The target was a bacterial Rrf2 family transcriptional regulator.

Target sequence: MKLTQRADYGIAAVLYLSQKNEAHRSSLDEISRSTEIPEEFLRKIFQILVKSGIIDSFKGRGGGVSLARSPKDITIAEIIEPLEGEMGLVRGLRKEERCPRSSECRASSFWRKTQRNFLQILDRTSIKDLIEGGKQNARKS

Starting minibinder sequence: GDEEDAEAVRRILKAAYEELKRQEGQKDEEAVKRAVKRRARRVAREFGLDLDDDVFDYFYFFGRLFYRYFGNSDFFDNRLFDNWNQ

All structures and binding effects described here were computed, and none was measured.

As a result of the binder swaps p.Phe70Tyr and p.Phe75Val, predicted affinity was neither gained nor lost. In helix 3, Phe70 had rested against target Leu130 and Gly133, and the more polar tyrosine kept only Leu130. Position 75, in helix 4, made no lasting contact with either side chain. The starting design remained the best design so far.

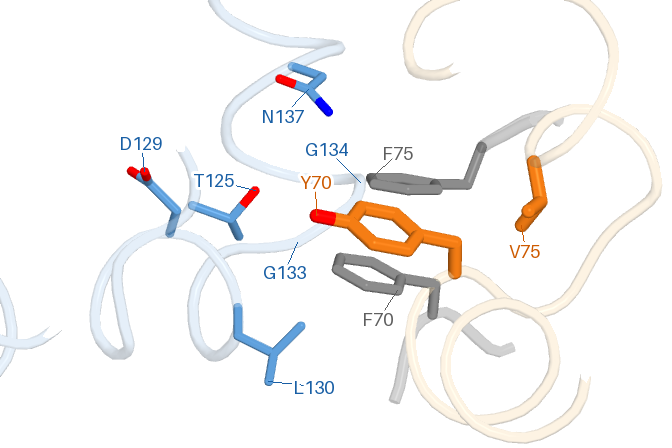
The swaps p.Phe70Tyr and p.Phe75Val, with old side chains in gray, new ones in orange, and target residues including Leu130 and Gly133 in blue. Throughout, dashed lines are the polar contacts of just the one model drawn; the text follows the consensus of the predictions, so the two can differ.

Modeling suggested that, upon p.Tyr58Phe and p.Tyr69Trp in helix 3, the binder retained its affinity. Without its hydroxyl, residue 58 lost a hydrogen bond to the backbone of target Met87 but still met target Gln115 and Phe118. Trp69 added target Ala12 and Leu130 to its partners Ile11 and Leu15, while binder Arg64 lost its salt bridge to target Asp8. Gains and losses may have balanced.

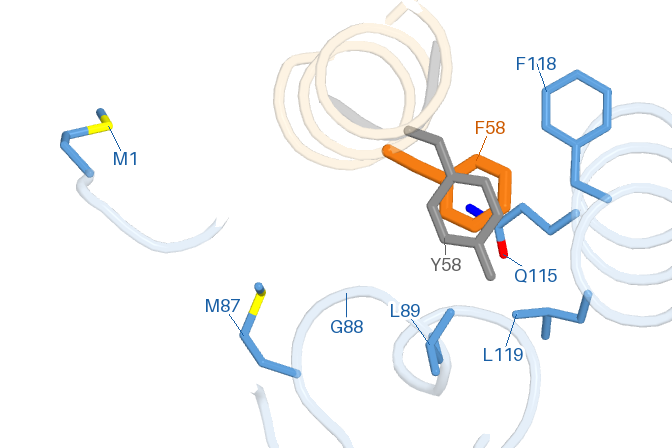
The swap p.Tyr58Phe with target Met87, Leu89, Gln115 and Phe118.

If p.Arg64His and p.Phe70Tyr were made, binding would be expected to stay about the same. In a shifted pose, His64 of helix 3 replaced the salt bridge to target Asp8 with a hydrogen bond, and Tyr70 met target Thr125 and Leu130. A full positive charge at position 64 seemed dispensable.

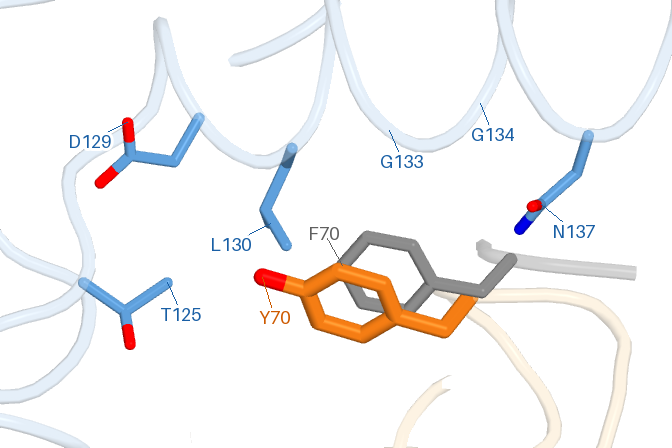
The swap p.Phe70Tyr with target Thr125, Leu130 and Gly133.

The swaps p.Phe62Leu and p.Arg64Asn made no appreciable difference to predicted binding. In helix 3, Leu62 covered target Phe118 and Leu122 as phenylalanine had, suggesting that this greasy patch did not require an aromatic partner. Asn64 let go of target Asp8, while binder Ile12, Leu13 and Phe66 picked up hydrophobic contacts.

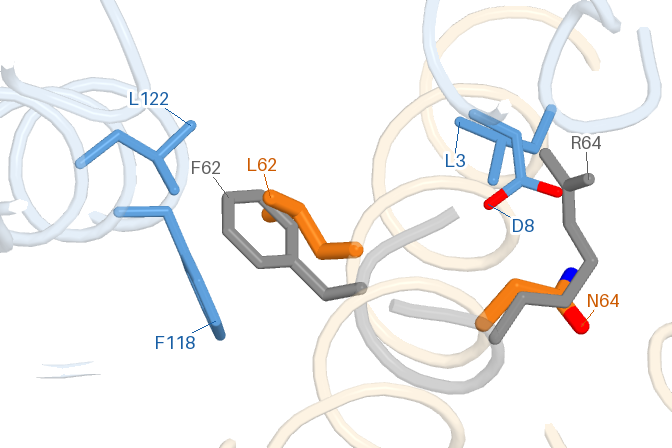
The swaps p.Phe62Leu and p.Arg64Asn with target Asp8, Phe118 and Leu122.

As a result of p.Asp54Ala and p.Arg64Leu in helix 3, computed affinity neither rose nor fell. Asp54 had leaned on target Val90, whereas alanine only grazed target Gly92 as the binder shifted. Leu64 found no steady partner, so the salt bridge was again lost without evident cost.

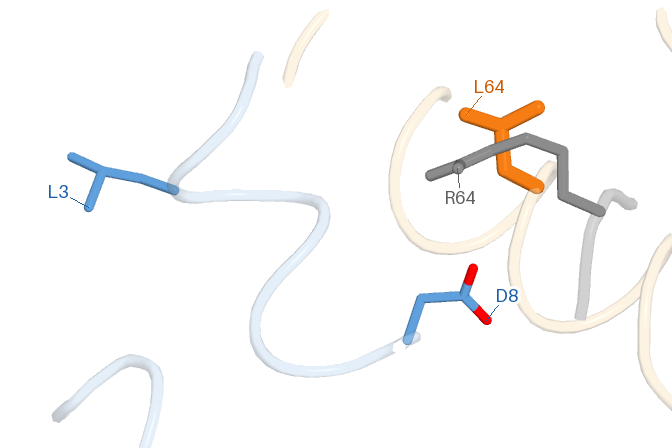
The swap p.Arg64Leu with target Leu3 and Asp8.

Modeling suggested that, upon p.Asp5Phe and p.Val55Met, the binder kept its affinity. Residue 5, in helix 1, still lay against target Phe110, and residue 55, in helix 3, against target Trp111. The larger side chains reached no new partners, which may explain the result.

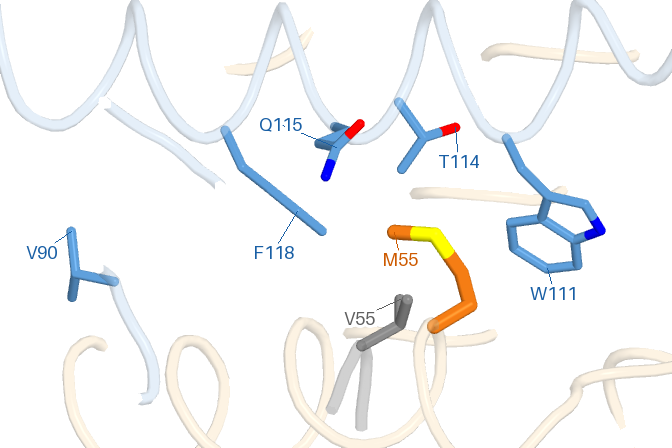
The swap p.Val55Met with target Trp111, Thr114 and Phe118.

If p.Val55Met and p.Phe62Trp were made, the prediction was that binding would be essentially untouched. Met55 now spread from target Trp111 to Phe110 and Thr114, and Trp62 stayed on target Phe118 and Leu122. The pose moved, however, and binder Leu49, Leu51 and Phe59 all left target Trp111. Added bulk appeared merely to redistribute the packing.

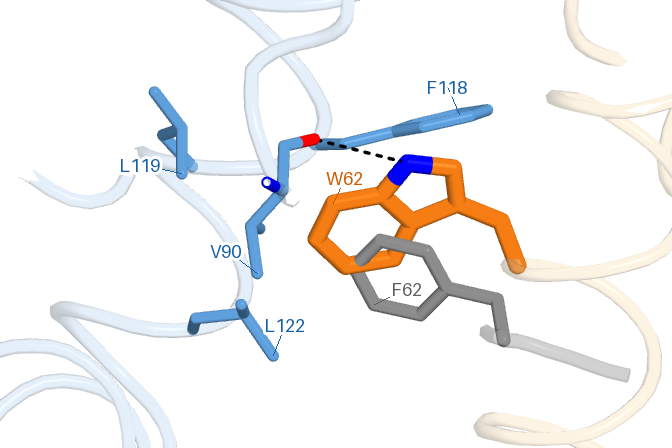
The swap p.Phe62Trp with target Phe118 and Leu122.

The swaps p.Asp5Glu and p.Tyr58Phe made little difference to modeled binding. The longer Glu5 stayed on target Phe110 and reached target Lys113 to form a salt bridge, while Phe58 again gave up the hydrogen bond to target Met87. These polar interactions either offset each other or counted for little.

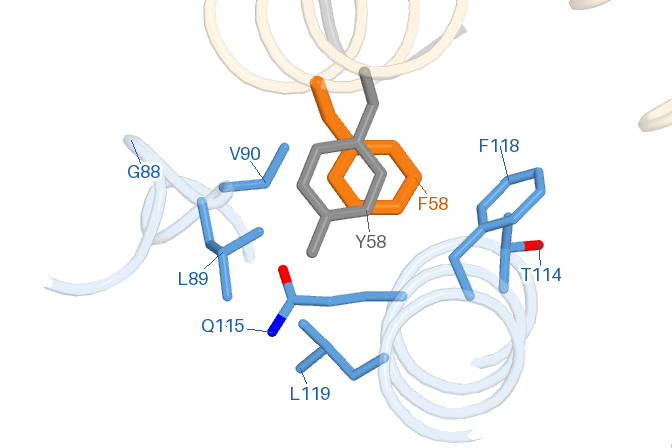
The swap p.Tyr58Phe with target Leu89, Gln115 and Phe118.

As a result of p.Tyr58Ala and p.Phe70Tyr, affinity was predicted to be neither gained nor lost. Ala58 lost target Met87, Leu89 and Gln115 and kept only Phe118, while Tyr70 held target Leu130 and Gly133. The ring at position 58 apparently contributed less than its broad footprint implied.

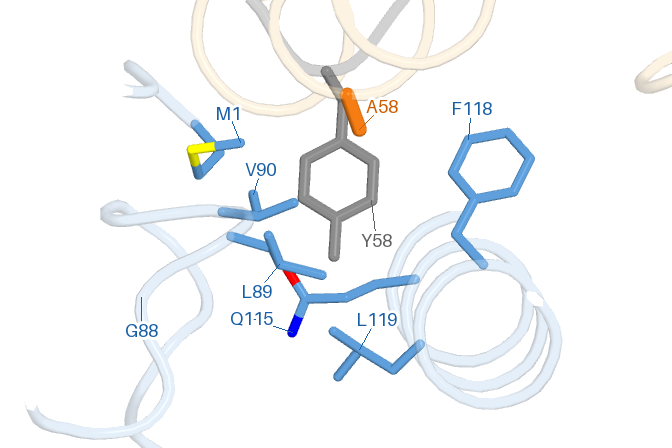
The swap p.Tyr58Ala with target Leu89, Gln115 and Phe118.

Modeling suggested that, upon p.Asp54Gln and p.Phe62Ile, affinity was retained. In a shifted pose, Gln54 left target Val90 and only brushed Leu89. The branched Ile62 still fitted against target Phe118 and Leu122, another sign that hydrophobic character mattered more than exact shape there.

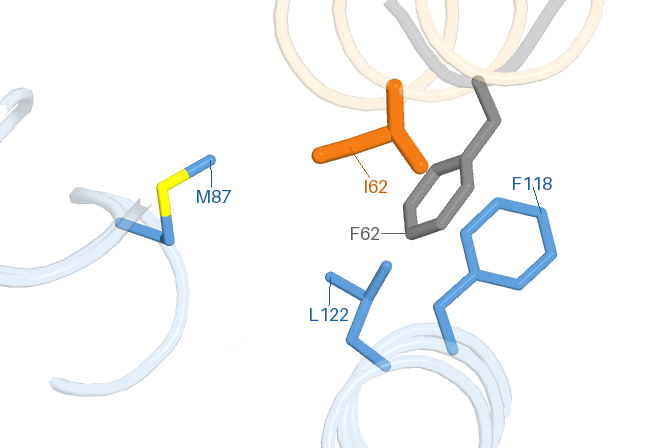
The swap p.Phe62Ile with target Met87, Phe118 and Leu122.

If p.Arg68Lys and p.Leu80Tyr were made, binding would be expected to remain much as it was. In helix 3, Lys68 turned a glancing contact with target Asp8 into a salt bridge, and in helix 4, Tyr80 took over leucine's contact with target Ile121. The cost of stripping water from charged groups may have canceled the benefit of pairing them.

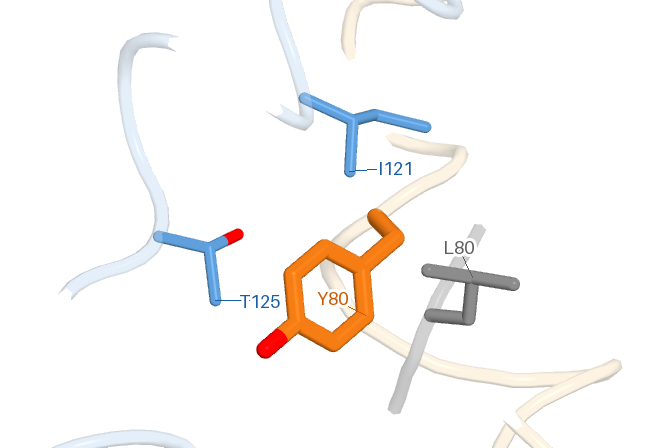
The swap p.Leu80Tyr with target Ile121 and Thr125, the old binder superimposed on the new pose.

The swaps p.Phe59Leu and p.Phe62Leu in helix 3 left predicted binding about the same. Leu59 lost target Thr114 but kept Trp111 and Phe118, and Leu62 kept target Phe118 and Leu122. Binder Ile12 and Leu13 joined in on those aromatic rings, perhaps compensating for the smaller side chains. No swap had been carried forward up to this step.

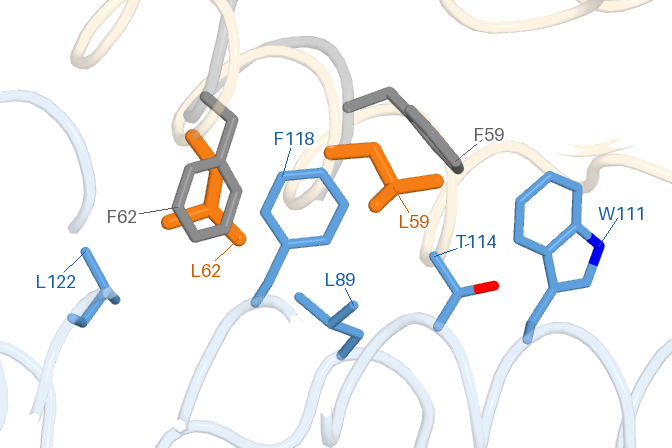
The swaps p.Phe59Leu and p.Phe62Leu with target Trp111, Thr114, Phe118 and Leu122.

As a result of p.Phe66Gly and p.Asn83Ala, predicted affinity was gained. Phe66, in helix 3, had only skimmed target Ile121, and glycine made no lasting contact. In helix 4, Asn83 had grazed target Arg124, whereas alanine settled against target Asn117. Binder Phe61 also reached target Ile11 and Ile76, and binder Phe76 reached target Ile121. Trimming marginal side chains may have let others seat better, although neither swap was tested alone. Both were kept in the new best design so far.

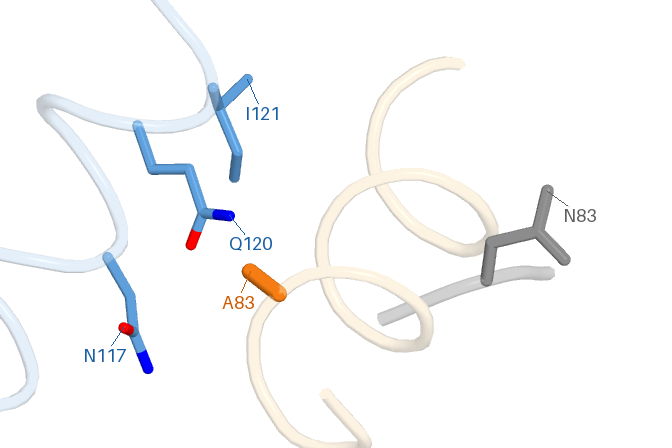
The swap p.Asn83Ala with target Asn117, Gln120 and Ile121, the old binder superimposed on the new pose.

Modeling suggested that, upon p.Tyr69Met and p.Gln86Trp, this design retained its affinity. Met69 extended from target Leu15 to Leu130 and Ile131, while the terminal residue 86 traded a hydrogen bond to target Gln120 for a backbone one with target Lys113. The pose shifted, and binder Phe70, Phe76 and Arg79 lost contacts, possibly offsetting the gains. Neither swap was kept.

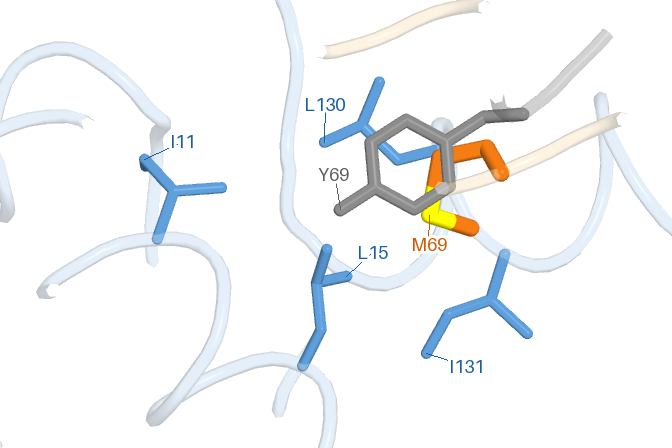
The swap p.Tyr69Met with target Leu15, Leu130 and Ile131.

If p.Phe62Ser and p.Asn72Arg were made, binding would be expected to be severely compromised. Phe62 had spanned target Phe118, Ile121 and Leu122, but the small, polar serine reached only Phe118. In the loop after helix 3, Arg72 still touched target Asn137 but lost asparagine's hydrogen bond to it. Uncovering the hydrophobic patch was a plausible cause, given the earlier tolerance of leucine, isoleucine and tryptophan, but the loop swap could have shared the blame. Both were discarded.

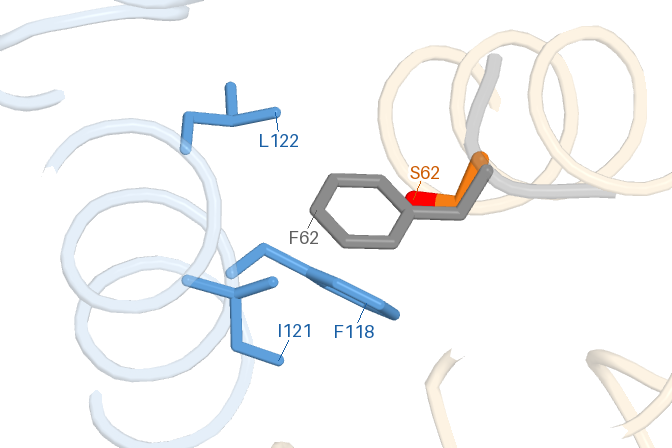
The swap p.Phe62Ser with target Phe118, Ile121 and Leu122.

The swaps p.Phe70Val and p.Asn78Lys greatly improved predicted binding over the best design so far. Val70 kept target Leu130 and Gly133 but lost a backbone hydrogen bond with target Asn137. Position 78, in helix 4, had no steady contact before or after. Elsewhere, binder Phe61 moved from target Ile11 to Ala7, binder Leu65 took up Ile11, and binder Tyr69 formed a hydrogen bond with target Asp8. The compact valine may have helped helix 3 settle, but contacts at the swapped sites did not explain so large a gain, and neither swap could be credited alone. Both were kept.

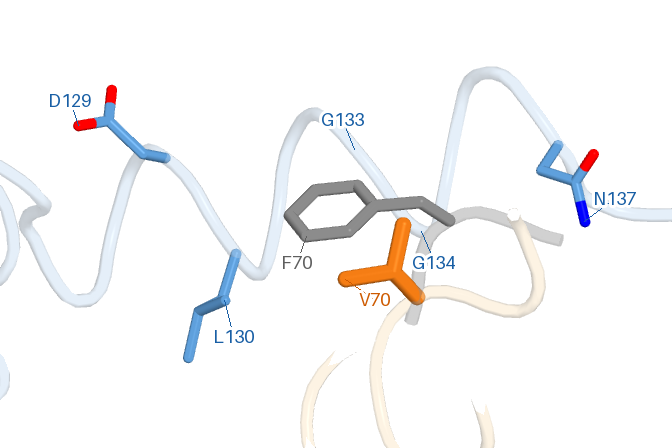
The swap p.Phe70Val with target Leu130, Gly133 and Asn137.

The best design overall carried p.Phe66Gly, p.Phe70Val, p.Asn78Lys and p.Asn83Ala. It was predicted to bind far better than the starting design, through a confidently modeled interface.

Final sequence: GDEEDAEAVRRILKAAYEELKRQEGQKDEEAVKRAVKRRARRVAREFGLDLDDDVFDYFYFFGRLGYRYVGNSDFFDKRLFDAWNQ

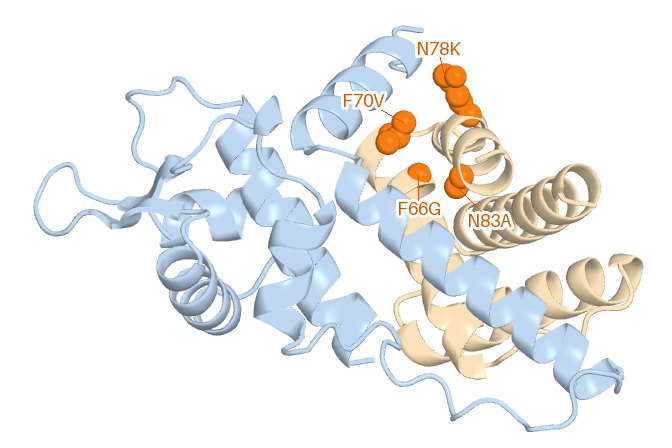
The final complex, with the target in pale blue, the binder in pale orange, and side chains that differ from the start as orange spheres.

The predictions favored a broad hydrophobic face laid across the target's helices. Binder Val9, Leu49, Val55 and Phe59 covered the region of target Phe110, Trp111 and Thr114, while binder Phe62, Phe76 and Leu80 covered that of target Phe118, Ile121 and Leu122. Binder Phe61, Leu65 and Tyr69 engaged the target helix running from Ala7 to Leu15, and binder Val70 and Phe75 met target Leu130 and Gly133.

Within the binder, position 62 appeared to need a sizable hydrophobic side chain, aromatic or aliphatic, whereas positions 54, 58 and 64 were permissive. The favored combinations were small residues at 66 and 83, and a compact hydrophobic residue at 70 together with lysine at 78. Extra bulk and extra salt bridges brought no predicted advantage, and the combination to avoid was a small polar residue at 62 with arginine at 72.